# A nanobody interface with a polyketide cyclase family protein

An arginine on one of the target's strands gave this site its character, lying close to both a glutamate and a lysine of the starting nanobody. The target was a polyketide cyclase / dehydrase and lipid transport protein from Actinoalloteichus hymeniacidonis. All structures and outcomes described here were predicted by computation, and none was measured in the laboratory.

Target sequence: MSAVARVPALWMSEVGGHQTDVWVSAAKRMDGWRVRIEGGHLVAGIVSAEVFPADALELSTAVGSGGRLVVAGRHLGEHRAVRVDRPAYDLEIAMLAGGDLLGRWLVRPEFLATLAGLLRRAASALDAREATT

Starting nanobody: QVQLVETGGGLVQAGGSLRLSCAASGNISTFLKMGWYRQAPGKQRELVAAIYRSGSLEYADSVQGRFTISRDNAKNAVYLQMNSLTPEDTAVYFCNAFVADPRDLDKVYSYWGQGTQVTVSS

Modelled complex:
């Protein structure tokens, strides 16, 4: 496993937030590499989604610009969507399955450049490895 | 509501080729992904190929190298070129779209076509 990189985040429930992290890492699958995005969740422990490197780069751009974006991904063969949005001060990340919200995290503005960098690095490191084969 | 209509199925001899088409209502350039699934009698529906909004491609191991998925945004359609067909490819093929509600991005839906029969004779 590659080194796990993270930013602080607030997992949001109906009754309030819980301090946790959002992690970004490279994930190898049988058919190639993915970028894994994970959020801490008081009940589930961790909620994860894997996206293609190209989609992670789009997420990185959206995180850096404060834009709104949804991309498709997977976890353990199941379809998931990852949404980023900045409706107010904090960046919001959501993970969805079949129309169900699996988790929602808030990332403070001072960590957005770091988060965008983590997404870009994870996607680009995989490209560099594939280029040397 | 998104409607998907498959065409191009039929009977073909082993070793032959077929091209499936899926016409969509709604603008496919905004869909999160589109793809093809198949279901043989008595079996579960399985992924064949998918194309993501970003252009990334996904194929089942059993069709890798033989099938090619493509998208034409101008014609608002997705295609599946199937080469080197074998009787094991016999199934009903379904077009699928994974779409975010433009008014509420927390709502994501799957839409399915009616299916088109592909039969590969030995």
């Amino acid at each position: 496993m590659s080194a796990v990189a993270r930013v602080p985040a607030l997992w949001m429930s109906e009754v309030g937030g819980h301090q946790t992290d959002v992690w970004v890492s490279a994930a190898k699958r049988m058919d190639g590499w993915r970028v894994r995005i994970e959020g801490g969740h008081l009940v589930a422990g961790i909620v994860s989604a894997e996206v293609f490197p190209a989609d992670a780069l789009e997420l990185s751009t959206a995180v850096g610009s404060g834009g709104r974006l949804v991309v498709a991904g997977r976890h353990l063969g199941e379809h998931r969507a990852v949404r980023v949005d900045r409706p107010a001060y904090d960046l919001e990340i959501a993970m969805l399955a079949g129309g169900d919200l699996l988790g929602r995290w808030l990332v403070r503005p001072e960590f957005l450049a770091t988060l965008a960098g983590l997404l870009r690095r994870a996607a680009s490191a995989l490209d560099a490895r594939e280029a040397t084969t | 509501q998104v409607q998907l209509v498959e065409t191009g199925g039929g009977l073909v001899q082993a070793g032959g080729s077929l091209r499936l088409s899926c016409a969509a209502s709604g603008n496919i350039s905004t869909f999160l992904k589109m793809g093809w699934y198949r279901q043989a009698p008595g079996k579960q529906r399985e992924l064949v190929a998918a194309i993501y909004r970003s252009g990334s491609l996904e194929y089942a191991d059993s069709v890798q190298g033989r099938f090619t998925i493509s998208r034409d945004n101008a014609k608002n359609a997705v295609y599946l070129q199937m080469n080197s067909l074998t009787p094991e490819d016999t199934a009903v093929y379904f077009c699928n779209a994974f779409v975010a509600d433009p008014r509420d991005l927390d709502k994501v839906y799957s839409y399915w076509g009616q299916g088109t029969q592909v039969t590969v004779s030995s």

Residues are numbered sequentially along each chain, without an antibody numbering scheme. Mutations always refer to the binder, and each candidate was made from, and compared with, the best design so far.

## The charged contacts of CDR2 and CDR3

The first candidate, E58S+D106S, replaced two acidic residues. Binder E58 had formed a salt bridge with target R74, while binder D106 had paired with target R83 and rested against L96. Predicted binding was much weaker, and the nanobody could not be placed reliably. Losing both charge pairs was a plausible cause, though their shares could not be separated.

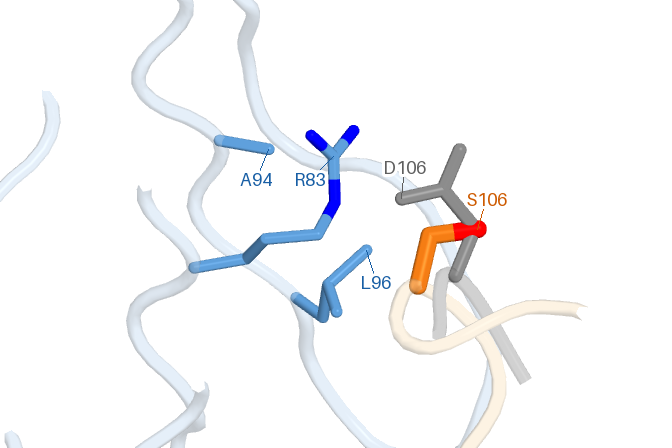
D106S laid onto the earlier pose beside target R83, A94 and L96, with the old side chain gray, the new one orange and target residues blue. Dashes in these pictures mark polar contacts in a single prediction; the text follows the consensus of the predictions, so the two can differ.

E58D+L105G shortened the acid facing target R74 and removed a leucine side chain that lay against target R68, V70 and R83. Predicted affinity fell, leaving no dependable pose. Aspartate may have lacked reach, or glycine may have cost packing and loosened CDR3.

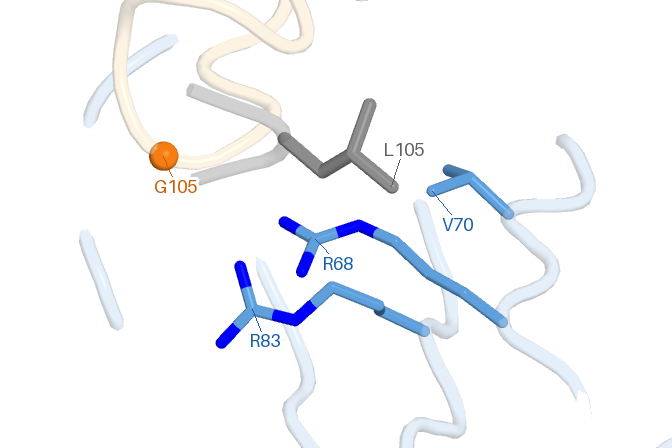
L105G beside target R68, V70 and R83.

S56A+F98Y took a hydroxyl from the serine touching target F52 and added one to the ring lying on target A72 and H79. The modelled interface was about as good as before, and neither mutation was kept. Both residues retained their partners, suggesting that this packing was indifferent to the hydroxyls.

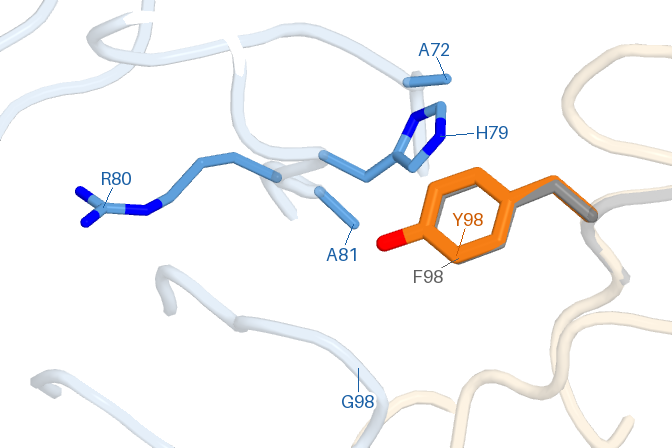
F98Y among target A72, H79, R80 and A81.

E58N alone put a neutral amide in place of the acid paired with target R74. Predicted binding weakened and the pose became uncertain. This isolated a contribution from the binder's glutamate, probably through its charge, its length or both.

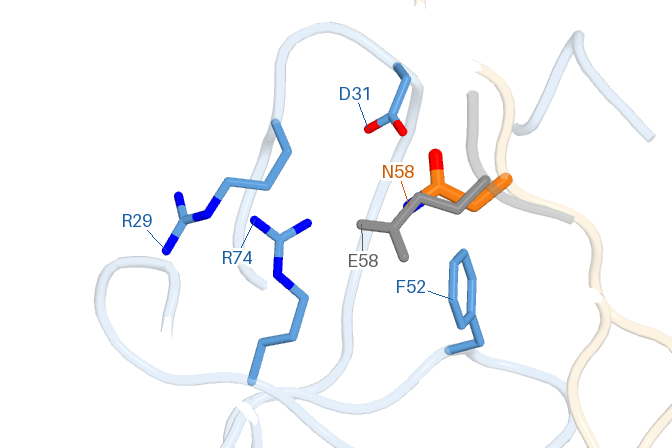
E58N near target R29, D31, F52 and R74.

## CDR2 beside the target helix and F52

S54A altered a serine that touched target A54 and hydrogen-bonded to target D55. The modelled interface improved, making this the best design so far. The alanine packed against A54, D55 and E58 of the target helix and bonded to D55 through its backbone, so a snugger fit may have been responsible. Binder L32 also gained target V71 and A72, although binder K33 stopped packing against target H79 and binder R53 lost its bond to the target V70 backbone.

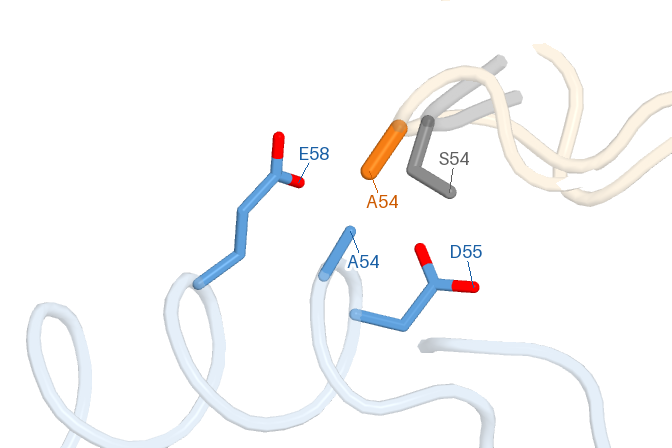
S54A against target A54, D55 and E58.

Y52L+D106S changed the tyrosine resting on target F52 and A72, together with the aspartate contacting target R83 and L96. Predicted affinity fell sharply. No reliable pose emerged to show whether the missing ring or the missing salt bridge mattered more.

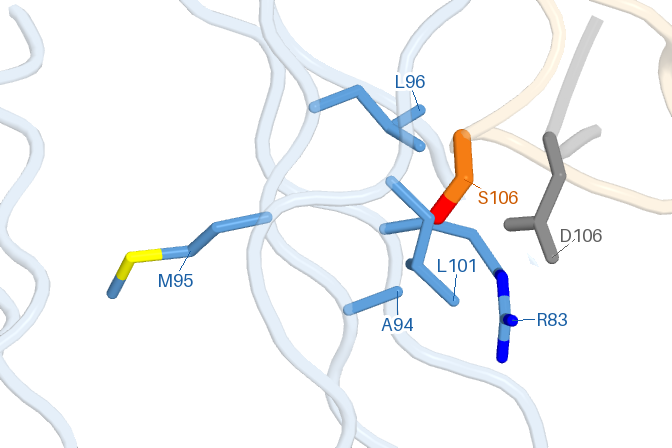
D106S laid onto the earlier pose near target R83, A94, M95, L96 and L101.

A54G+E58Y removed the methyl group against the target helix and exchanged the partner of target R74 for an aromatic residue. The modelled interface deteriorated severely, with no trustworthy placement. Tyrosine could not supply the salt bridge, and glycine may have added unhelpful flexibility.

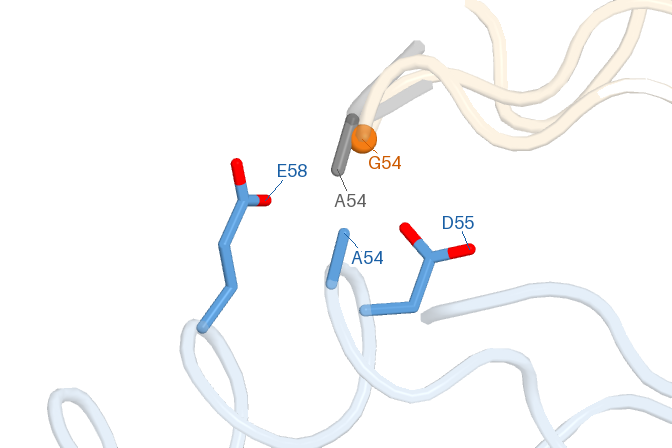
A54G laid onto the earlier pose beside target A54, D55 and E58.

In Y52V+R53S, smaller residues replaced the ring on target F52 and A72 and the arginine paired with target E58. Predicted binding was far weaker, and the pose was unresolved. Shortening these neighbours together probably deprived CDR2 of both packing and electrostatic support.

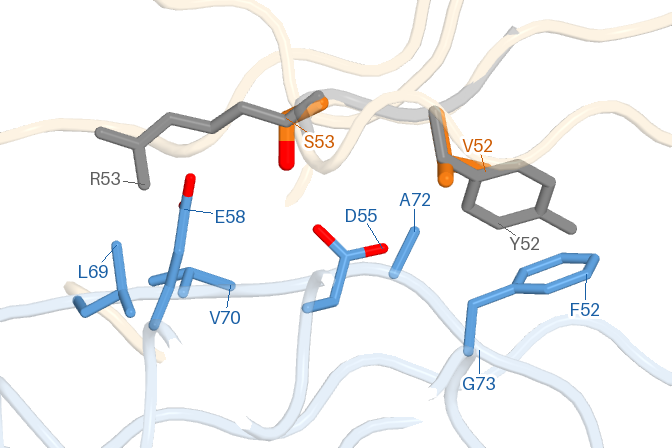
Y52V+R53S laid onto the earlier pose near target F52, D55, E58, V70 and A72.

Y52W offered target F52 and A72 a larger ring than the tyrosine they had touched. Predicted affinity was essentially unchanged, so tyrosine stayed. Tryptophan kept those partners and reached target G73 and R74, but losses elsewhere, including the hydrogen bond from binder Y37 to target H79, may have offset the gain.

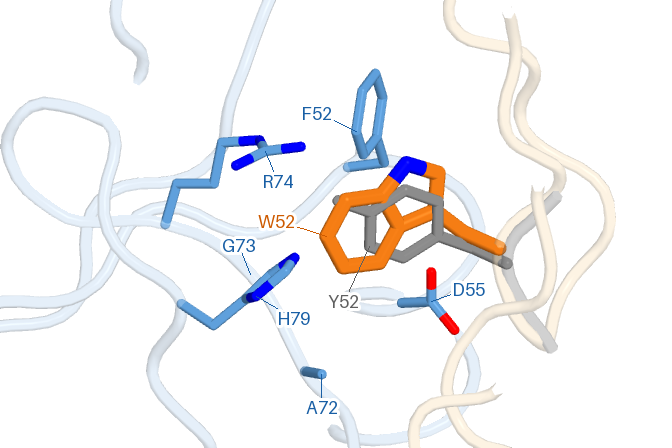
Y52W among target F52, A72, G73, R74 and H79.

## Around target R74 and H79

K33D+A54S reversed the charge of a lysine that touched target A72, bonded to H79 and lay near R74. It also returned the alanine on the target helix to serine. Predicted binding strengthened, and both mutations were carried forward.

Binder D33 bonded to and packed against target H79, while binder S54 bonded to target D55. Binder Y37 switched its hydrogen bond from target H79 to R74, binder Y52 also bonded to that arginine, and binder E58 gained a salt bridge with target R34. Since serine had earlier been the poorer choice at position 54, K33D was the likelier source of the gain, perhaps by relieving repulsion beside target R74.

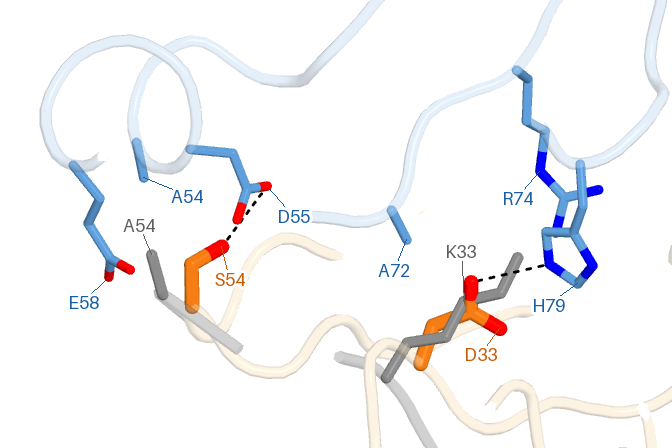
K33D+A54S with target A54, D55, E58, A72, R74 and H79.

F98S removed the ring covering target A72, H79 and A81. The modelled interface deteriorated. Serine formed a hydrogen bond with target H79, but this apparently could not replace broad aromatic packing.

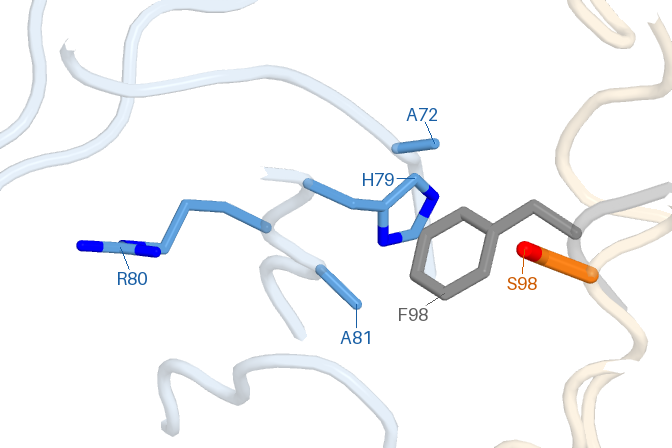
F98S beside target A72, H79, R80 and A81.

E58R+D106Q replaced the glutamate contacting target R34, R74 and F52, and the aspartate paired with target R83 and R104. A large fall in predicted affinity followed, without a credible pose. Placing an arginine among the target's own arginines probably introduced repulsion, although this candidate did not isolate that effect.

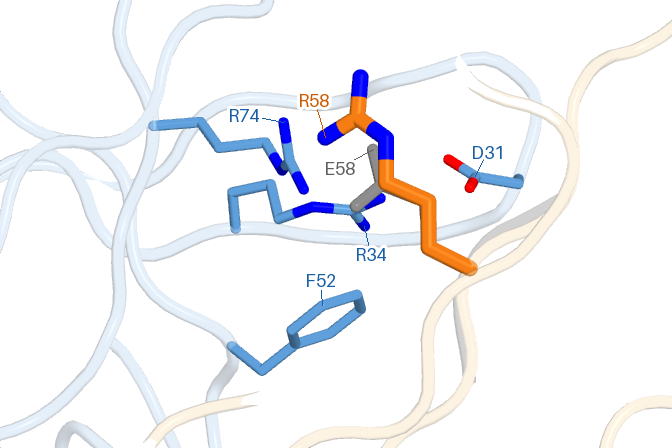
E58R near target D31, R34, F52 and R74.

## The surfaces at target V70 and F52

A100V+D104S enlarged an alanine that only grazed target V70 and replaced an aspartate with no persistent target contact. Predicted affinity rose, and the pair entered the best design so far. Valine now packed against target V70. Binder R53 regained its bond to the target V70 backbone, binder E58 paired with target R29, and binder F98 reached target R80, while binder L105 and D106 lost their packing on target V70 and L96, respectively. Better hydrophobic filling was a reasonable explanation, but an indirect contribution from D104S remained possible.

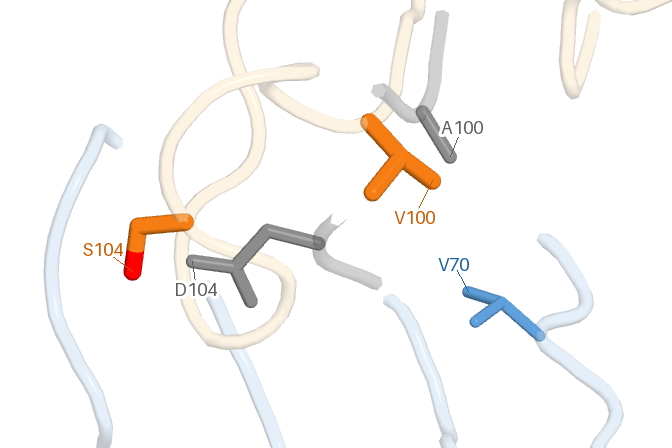
A100V+D104S with target V70.

S56N enlarged the serine lying against target F52. Predicted binding became weaker. Asparagine still touched that ring, but binder S54 lost its hydrogen bond to target D55 and binder E58 its salt bridge with target R34, suggesting that the added bulk disturbed CDR2.

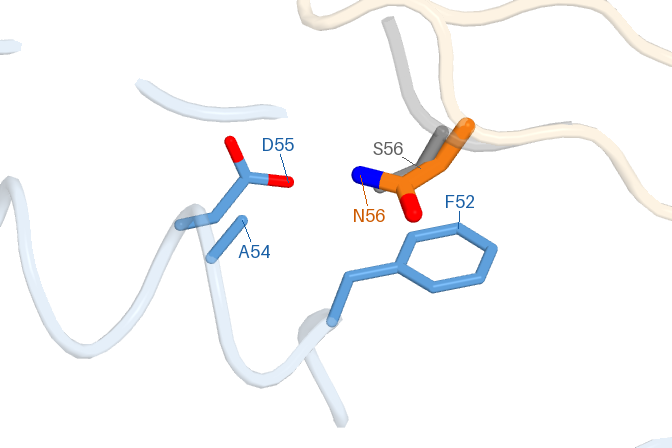
S56N beside target F52, A54 and D55.

Y52M+E58K changed the tyrosine contacting target F52, A72 and R74, and the glutamate paired with target R29, R34 and R74. The modelled interface deteriorated greatly. Methionine retained only target F52, while lysine paired with target D31 but lay near the like charge of R34. Neither that new salt bridge nor one between binder D33 and target R74 seemed to compensate for the lost ring and acid.

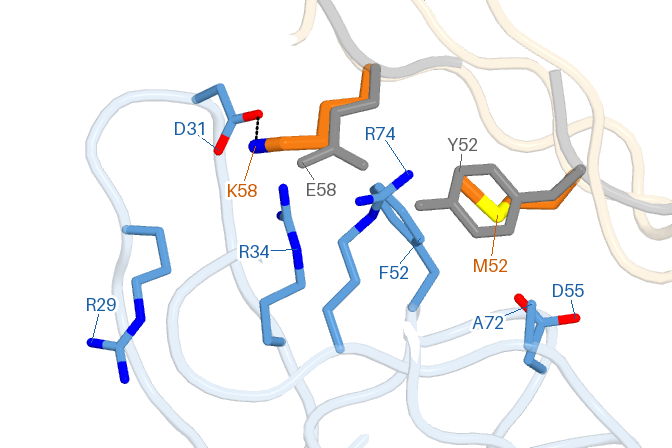
Y52M+E58K among target R29, D31, R34, F52, A72 and R74.

## CDR1 and CDR3 across the target strands

F98L+L105R replaced the ring spanning target A72, H79, R80 and A81, and the leucine against target R68. Predicted affinity fell. Binder L98 touched only target H79. The new arginine paired with target D85 and E92 and contacted R83, but brought its charge close to target R68 and R83. Reduced packing, repulsion or both may have outweighed the new salt bridges.

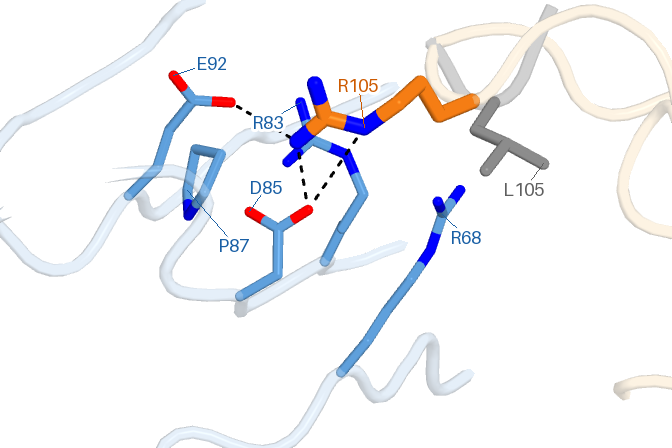
L105R near target R68, R83, D85, P87 and E92.

D33A+D106Q neutralized the aspartate bonded to target H79 and the one paired with target R83. Predicted binding was stronger, and both mutations were retained. Alanine only brushed target A72 and H79, while glutamine hydrogen-bonded to target R83. Binder Y52 gained packing on target H79 and binder L105 on target V70, whereas binder E58 lost its bridges to target R29 and R34. These contacts did not clearly explain the gain. They did suggest that the earlier benefit at position 33 had come from removing lysine more than from adding an acid.

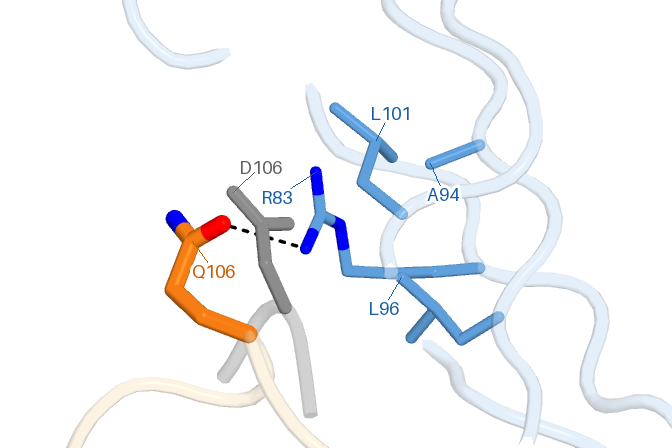
D106Q beside target R83, A94, L96 and L101.

L32F+F98Y enlarged the leucine on target V70 and A72 and added a hydroxyl to the ring over target A72, H79, R80 and A81. Predicted affinity dropped steeply, and no reliable pose remained. Because F98Y had been tolerated alongside S56A, crowding at position 32 was the likelier cause, though the surrounding sequence had since changed.

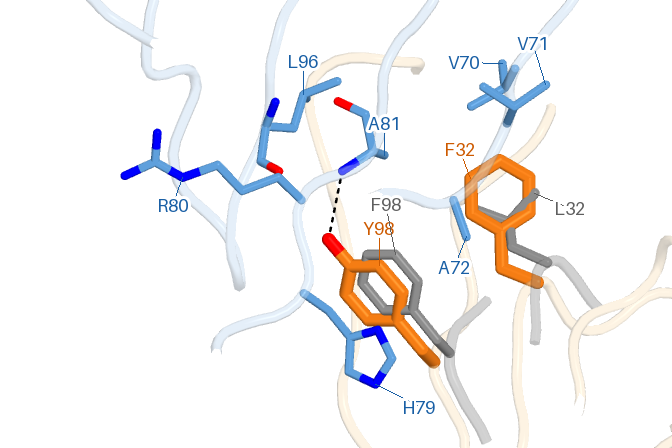
L32F+F98Y among target V70, V71, A72, H79, R80 and A81.

## The interface as a whole

The best design overall came from the D33A+D106Q candidate. It differed from the start by K33A+A100V+D104S+D106Q, and had a confidently modelled interface with much stronger predicted binding.

Final nanobody: QVQLVETGGGLVQAGGSLRLSCAASGNISTFLAMGWYRQAPGKQRELVAAIYRSGSLEYADSVQGRFTISRDNAKNAVYLQMNSLTPEDTAVYFCNAFVVDPRSLQKVYSYWGQGTQVTVSS

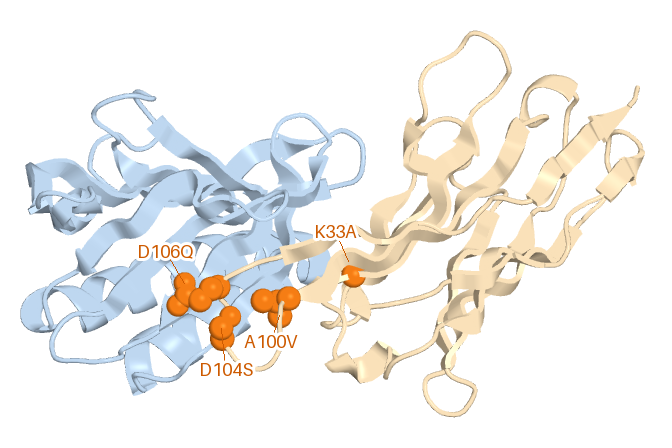
The final complex, with the target pale blue, the binder pale orange and side chains that differ from the start as orange spheres.

The predictions favored a glutamate at binder position 58 facing target R74, supported by hydrogen bonds from binder Y37 and Y52. They favored aromatic rings at binder position 52, against target F52 and A72, and at position 98, over target A72 and H79. Aliphatic binder residues L32, V100 and L105 covered target V70, whose backbone bonded to binder R53. Small residues suited binder positions 54 and 56, alanine or aspartate suited 33, and glutamine or aspartate at 106 could engage target R83.

The predictions argued against replacing binder E58, placing positive charge near the target's arginines, giving up either aromatic ring, or enlarging position 56. Paired mutations also cast doubt, less conclusively, on phenylalanine at binder position 32, glycine or arginine at 105, and serine at 106.